Biochemist: The target is peroxisomal membrane associated protein 20 (pmp20) from Schizosaccharomyces pombe.

Target sequence: MVAVGSTLPKVTLWENKPEEVVEFPSQGKFIIVGVPGAFTPPCSSQVPGYIANEKQFAAKGISGIYVVAVNDVFVTKAWKKSFDGGEQSGVHFVADWNGEFTKAFDAGFDASGLLGPLRSKRYAAVVENGKVVKVFIENEVTDVDISSADKVLSSL

Starting minibinder: MKIIIRVEIPDGFVYFFTVDSPERLEELLKELMRYIKKFGVDKIEVRVRADDPEKARELAELIVRIFKELGFTNIRVEIRGNEIRVTAEL

Folding the sequences together gives this model.
Amino acid sequence: MVAVGSTLPKVTLWENKPEEVVEFPSQGKFIIVGVPGAFTPPCSSQVPGYIANEKQFAAKGISGIYVVAVNDVFVTKAWKKSFDGGEQSGVHFVADWNGEFTKAFDAGFDASGLLGPLRSKRYAAVVENGKVVKVFIENEVTDVDISSADKVLSSL
Amino acid sequence: MKIIIRVEIPDGFVYFFTVDSPERLEELLKELMRYIKKFGVDKIEVRVRADDPEKARELAELIVRIFKELGFTNIRVEIRGNEIRVTAEL
């Protein structure tokens, strides 16, 4: 399971295009939202809350929101654009195309029955000054409950 | 059935979970304990919300049993309606 008190895996992640690398802040507070797959109905029902609440998160000191999926960057970019306000949003849609970040973060599960081999469990993690300080983990990968934007926001 | 769980350990580190059964709660707490022991954590607070007061009492008894099995001491339980707070030291 994702470990509170740990630092983030030093694994390359991408956004927007194949040559664009994600750099997580070393200081301050930000959120990682792990999702089983771009365009899937539960993931697509969860993400609008994070987009709609960007200002509320910022008021709580959150400098960035990073939605991480085991998909390639062309998929995650298209997914971001599919949301109302997605293209204008400061929410990062992050590609973990080979699942190495997800595996190293101990957040993976075998989705071979539907989505492919390794996929991300549904979680949210609050990272403060490079350390994981809060983690929200769903009972089932199809559940959007404790990891929803409203629940994470109310914990801050 | 939905059981909402908040687990806090020293320095303000927090887990939030949902589980759908007492058996799943037991599995979760045992997995979390393996992690906690690796990092030398000396105390824990678990807050649980159940469906009703009777289920809250049952879950409290389960949590106390698990903590005793895992070597925790100074186990303290508060039950307030559907909500349980258990603290313990290792």

Structural biologist: Every structure and effect on binding here is a computational prediction, not a measurement.

Biochemist: What do the binder mutations Arg6Tyr, Leu32Phe and Phe39Leu do? Leu32 grazes target Met1; the others lack steady contacts.

Structural biologist: The mutant ranks far lower than the start. It has no reliable pose, so contacts cannot explain why.

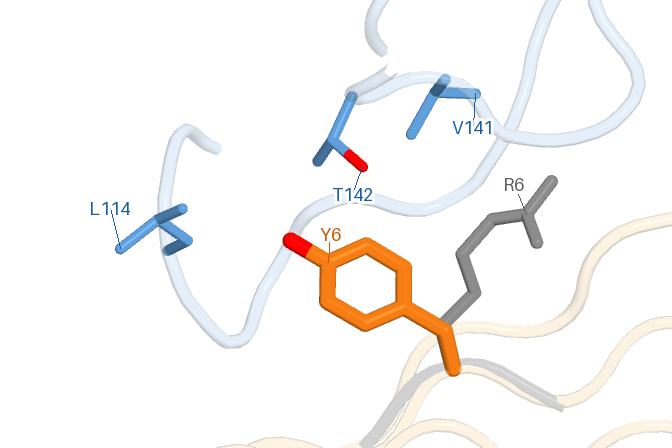
Arg6Tyr, with the old binder overlaid on the new pose: old side chain gray, new orange, and target Leu114, Val141 and Thr142 blue. Dashes in these pictures mark polar contacts in a single prediction; the description keeps to bonds found in a majority of the models.

Biochemist: And Val19Tyr with Asp20Gln? Val19, on strand 2, brushes target Asn139, while loop residue Asp20 hydrogen-bonds to it near target Glu140.

Structural biologist: Predicted affinity falls sharply, and the binder's placement becomes uncertain. Added bulk or a disturbed hydrogen bond could be responsible.

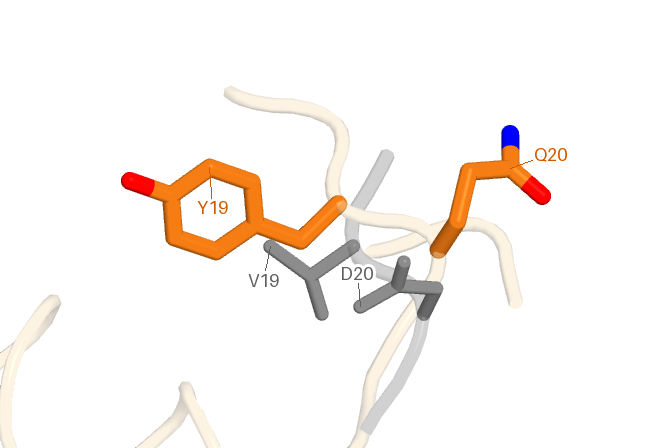
Val19Tyr and Asp20Gln, with the old binder overlaid on the new pose.

Biochemist: What about Phe13Val and Tyr15Phe, on strand 2? Phe13 lies against target Val4, Gly5, Val132 and Val133; Tyr15 hydrogen-bonds to the target backbone at Val2 and Val4.

Structural biologist: They come out far behind, with no dependable pose. Valine offers less packing surface and phenylalanine lacks the hydroxyl, so either loss may matter.

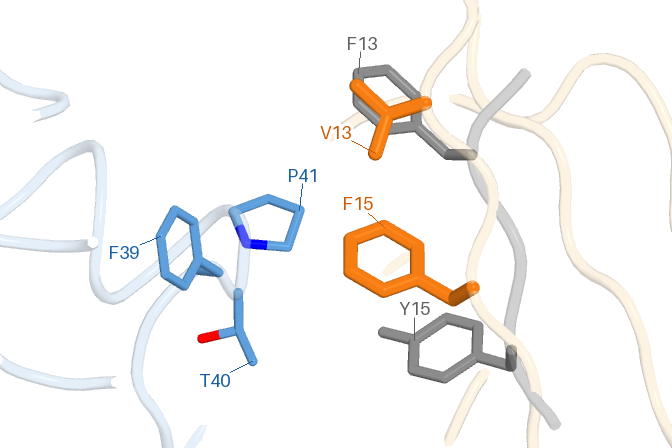
Phe13Val and Tyr15Phe near target Phe39, Thr40 and Pro41, with the old binder overlaid on the new pose.

Biochemist: And Arg6Glu with Thr18Val? Arg6, on strand 1, has no steady partner; Thr18, on strand 2, touches target Ile146 and hydrogen-bonds to target Asn139's backbone.

Structural biologist: This ranks higher and becomes the running best. Val18 keeps the Ile146 contact, Glu6 has no steady partner either, and binder Ile9 and Phe16 gain packing against target Val4 and Lys134, respectively. Nonpolar packing or altered charge might help.

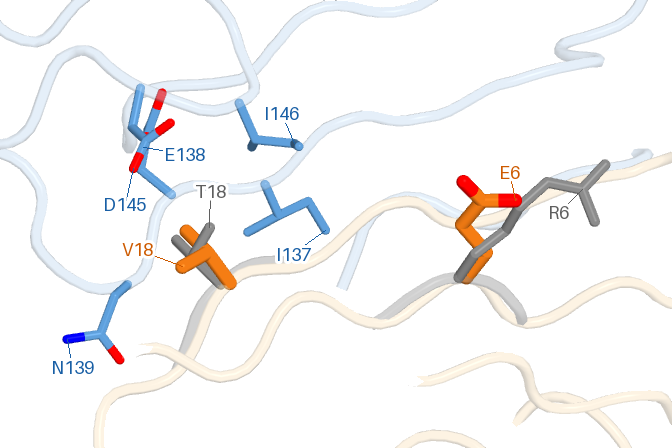
Arg6Glu and Thr18Val, with target Asn139, Asp145 and Ile146.

Biochemist: What about Val18Thr with Phe39Trp? Val18 meets target Ile146, and Phe39, on helix 1, now rests on target Ala3.

Structural biologist: Predicted affinity falls steeply. Thr18 still meets Ile146, and Trp39 reaches target Ala3 and Val4. Its larger ring may crowd that segment, though the mutations aren't separated.

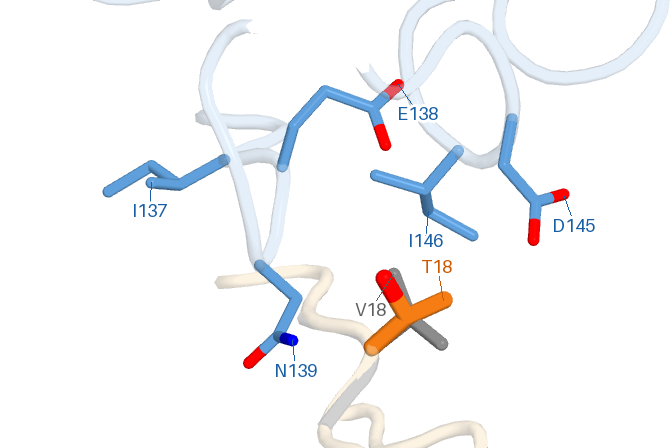
Val18Thr, with target Ile137, Asn139 and Ile146.

Biochemist: And Phe39Leu alone, replacing that ring beside target Ala3?

Structural biologist: It comes out ahead and is carried forward. Leu39 only grazes target Val4, and binder Arg24 loses a hydrogen bond to target Asn139. Contacts don't explain the gain; perhaps removing the ring lets the helix settle better.

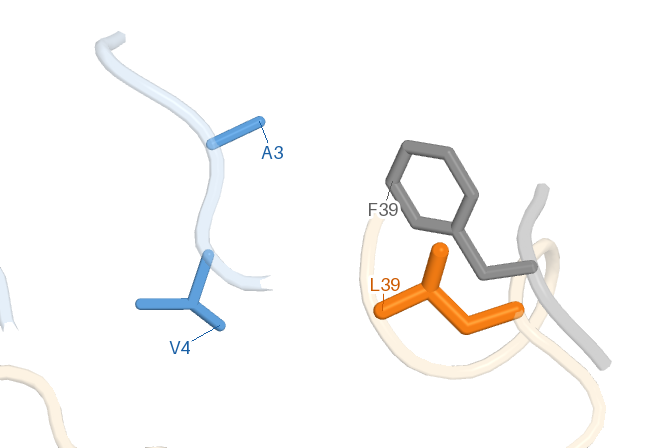
Phe39Leu, with target Ala3 and Val4.

Biochemist: What of Leu32Phe alone? That helix leucine just brushes target Met1.

Structural biologist: The mutant ranks lower. Phe32 packs against Met1, but binder Tyr35 loses contact with target Ala3, suggesting that the ring displaces useful packing.

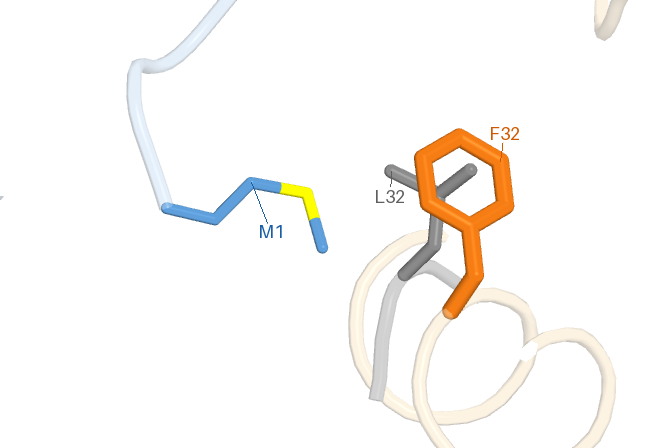
Leu32Phe, with target Met1.

Biochemist: And Phe13Tyr? Phe13 currently covers target Val4, Gly5 and Val133.

Structural biologist: Predicted affinity rises slightly, making this the running best. Tyr13 keeps those contacts and adds target Val132, possibly fitting the patch a little more snugly.

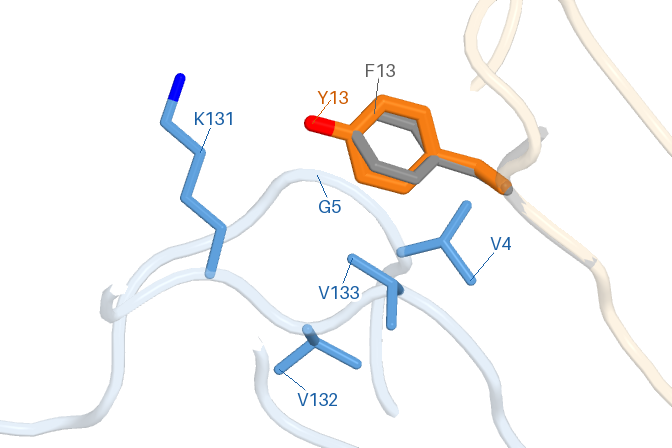
Phe13Tyr, with target Val4, Gly5, Val132 and Val133.

Biochemist: What about Tyr13Phe, Phe17Leu and Val18Thr? Tyr13 covers that patch, and Phe17 touches target Met1 and Ile137. Val18 meets target Glu138 and Ile146 and pairs backbones with Asn139.

Structural biologist: The ranking is about level, so the running best stays. Phe13 keeps the patch, Leu17 loses Met1, and Thr18 loses Glu138 but hydrogen-bonds to Asn139's backbone. The effects may be small or may cancel.

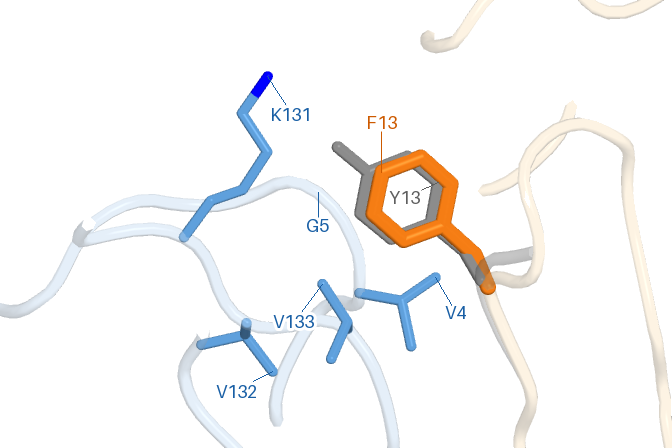
Tyr13Phe, with target Val4, Gly5, Val132 and Val133.

Biochemist: Suppose Tyr13Phe and Val18Thr come with Glu31Met instead? Glu31, on helix 1, lies against target Met1.

Structural biologist: That comes out behind. Phe13 keeps its contacts, Thr18 retains only target Ile146, and Met31 still touches Met1. Losing the glutamate may cost something, but the contacts don't single out a cause.

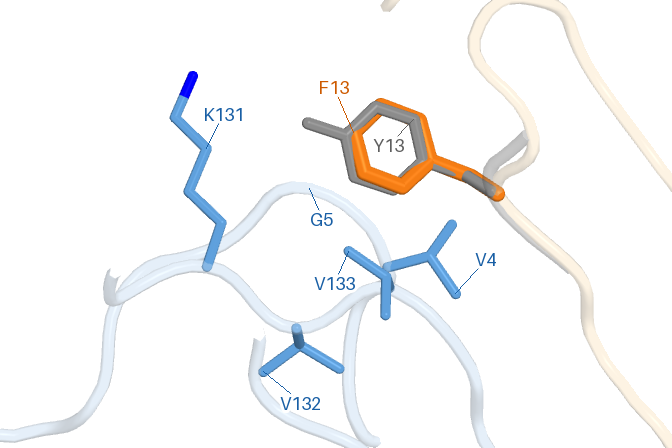
Tyr13Phe, beside target Val4, Gly5 and Lys131 to Val133.

Biochemist: And Ile9Lys with Glu31Tyr? Ile9, on strand 1, skims target Val4, while Glu31 meets target Met1.

Structural biologist: It ranks far lower, without a trustworthy pose. A charge near nonpolar Val4 or a bulky ring near Met1 could be disruptive.

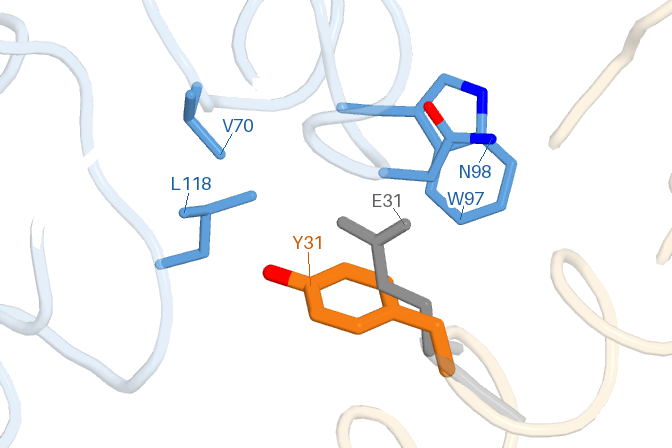
Glu31Tyr near target Val70, Trp97, Asn98 and Leu118, with the old binder overlaid on the new pose.

Biochemist: How about Ile4Glu, Val18Thr and Leu39Arg? Ile4, on strand 1, grazes target Ile146, which Val18 packs against; Leu39 grazes target Val4.

Structural biologist: Predicted affinity hardly moves, and none is kept. Glu4 forms a salt bridge with target Lys151, Arg39 hydrogen-bonds to target Gly5's backbone, and Thr18 retains only Ile146. Losses may offset the gains, including binder Tyr13's contact with target Val132 and binder Phe17's with target Met1.

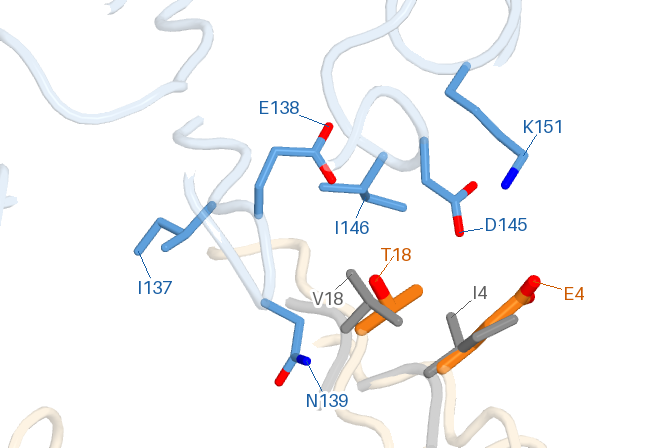
Ile4Glu and Val18Thr, with target Asn139, Ile146 and Lys151.

Biochemist: And Ile4Tyr with Val18Thr, at those same positions beside target Ile146?

Structural biologist: The pair ranks higher and becomes the running best. Tyr4 packs against target Asp145 and Ile146 and hydrogen-bonds to Asp145. Thr18 bonds to target Asn139's backbone, while binder Tyr15 loses target Met1. Tyrosine may take over covering Ile146, leaving threonine a polar role, but neither earns the credit alone.

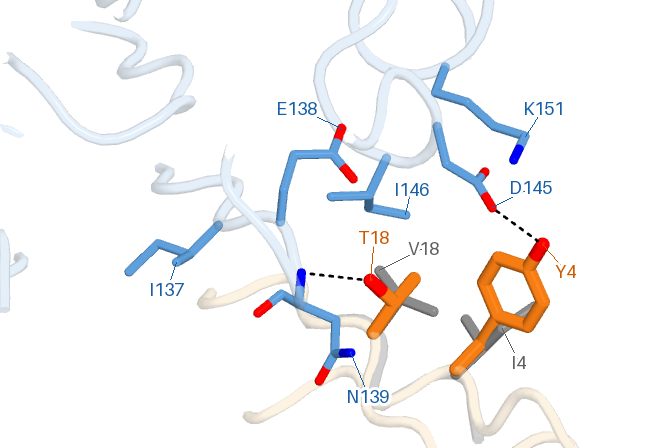
Ile4Tyr and Val18Thr, with target Asn139, Asp145 and Ile146.

Biochemist: What does Phe16Val do? Phe16, on strand 2, touches target Lys134, Phe136, Ile146 and Ser155, and pairs backbones with Val135 and Ile137.

Structural biologist: It roughly ties and isn't kept. Val16 loses Ser155 but preserves the other packing and the backbone bonds, which probably matter more than the ring.

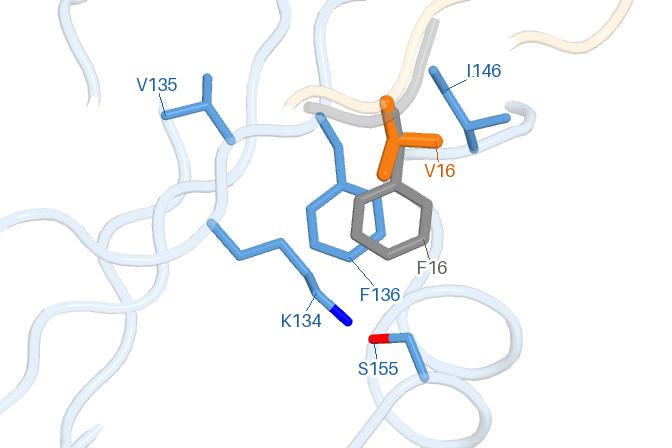
Phe16Val, with target Lys134, Phe136, Ile146 and Ser155.

Biochemist: And Tyr13Phe with Tyr15Trp? Tyr13 covers target Val4, Gly5 and Val133. Tyr15 touches target Ala3, Val4 and Val135 and bonds to the Val2 and Val4 backbone.

Structural biologist: Predicted affinity falls. Phe13 holds its contacts, but Trp15 loses the Val4 hydrogen bond and the Val135 packing. Tryptophan probably fits less well, though reverting position 13 may contribute.

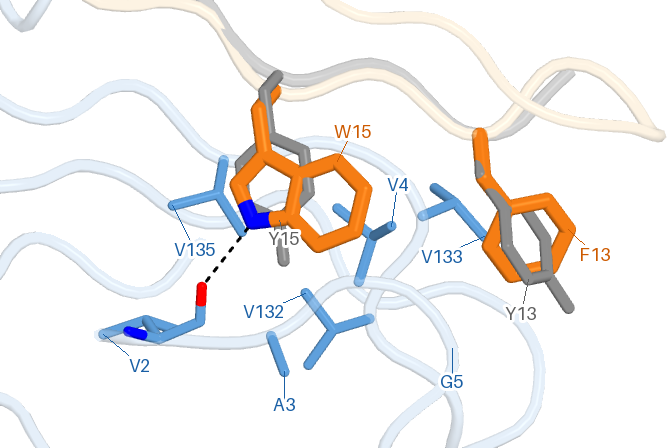
Tyr13Phe and Tyr15Trp, with target Val2, Val4, Val133 and Val135.

Biochemist: What about Tyr13Phe with Leu39Trp? Tyr13 covers the same patch, and Leu39 now has no steady target contact.

Structural biologist: This comes out behind in the prediction. Phe13 adds target Val132. Trp39 packs against target Ala3 and Val4 and bonds to Val4's backbone, while binder Tyr35 gives up Ala3 and Val4 for target Met1. Displacing Tyr35 may be costly, although tryptophan's effect isn't isolated.

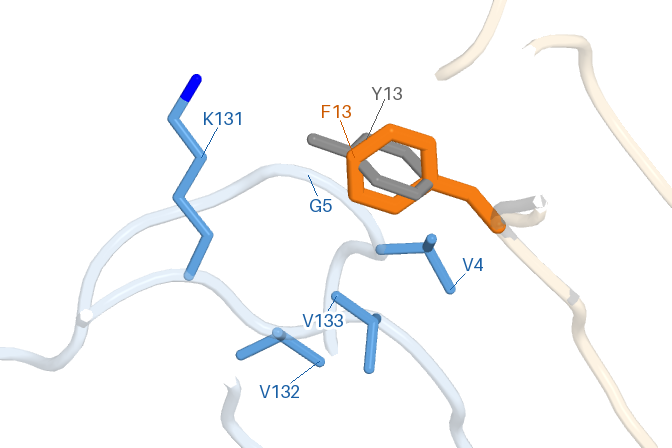
Tyr13Phe, with target Val4, Gly5, Val132 and Val133.

Biochemist: Which design is best overall?

Structural biologist: The one carrying Ile4Tyr, Arg6Glu, Phe13Tyr and Phe39Leu, with Thr18 restored. It ranks far higher than the start, and its interface is confidently predicted.

Final sequence: MKIYIEVEIPDGYVYFFTVDSPERLEELLKELMRYIKKLGVDKIEVRVRADDPEKARELAELIVRIFKELGFTNIRVEIRGNEIRVTAEL

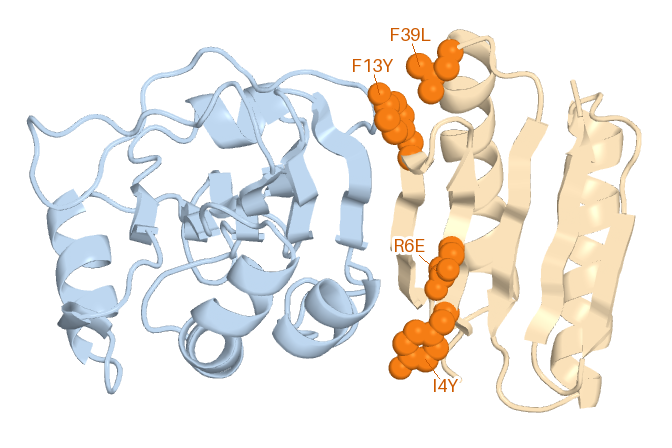
The final complex, with the target pale blue, the binder pale orange and side chains that differ from the start as orange spheres.

Biochemist: So what does this target want from a binder?

Structural biologist: The predictions favor a binder strand whose positions 14 and 16 pair backbones with target Val133, Val135 and Ile137; either phenylalanine or valine serves at 16. Against the target's N-terminal segment, they favor an aromatic ring at binder position 13, with tyrosine slightly ahead, and retain tyrosines at 15 and 35 that combine packing with hydrogen bonds to the backbone. Around target Asn139, Asp145 and Ile146, they favor binder Tyr4 and Thr18 together, alongside binder Lys2's salt bridge to Asp145.

On the binder's helix, they favor leucine over phenylalanine at 32 and 39, and argue against large rings there even when those add contacts. Mutants replacing binder Tyr15, Asp20 or Glu31 all rank lower, so those residues seem worth keeping, though each changes only alongside other mutations.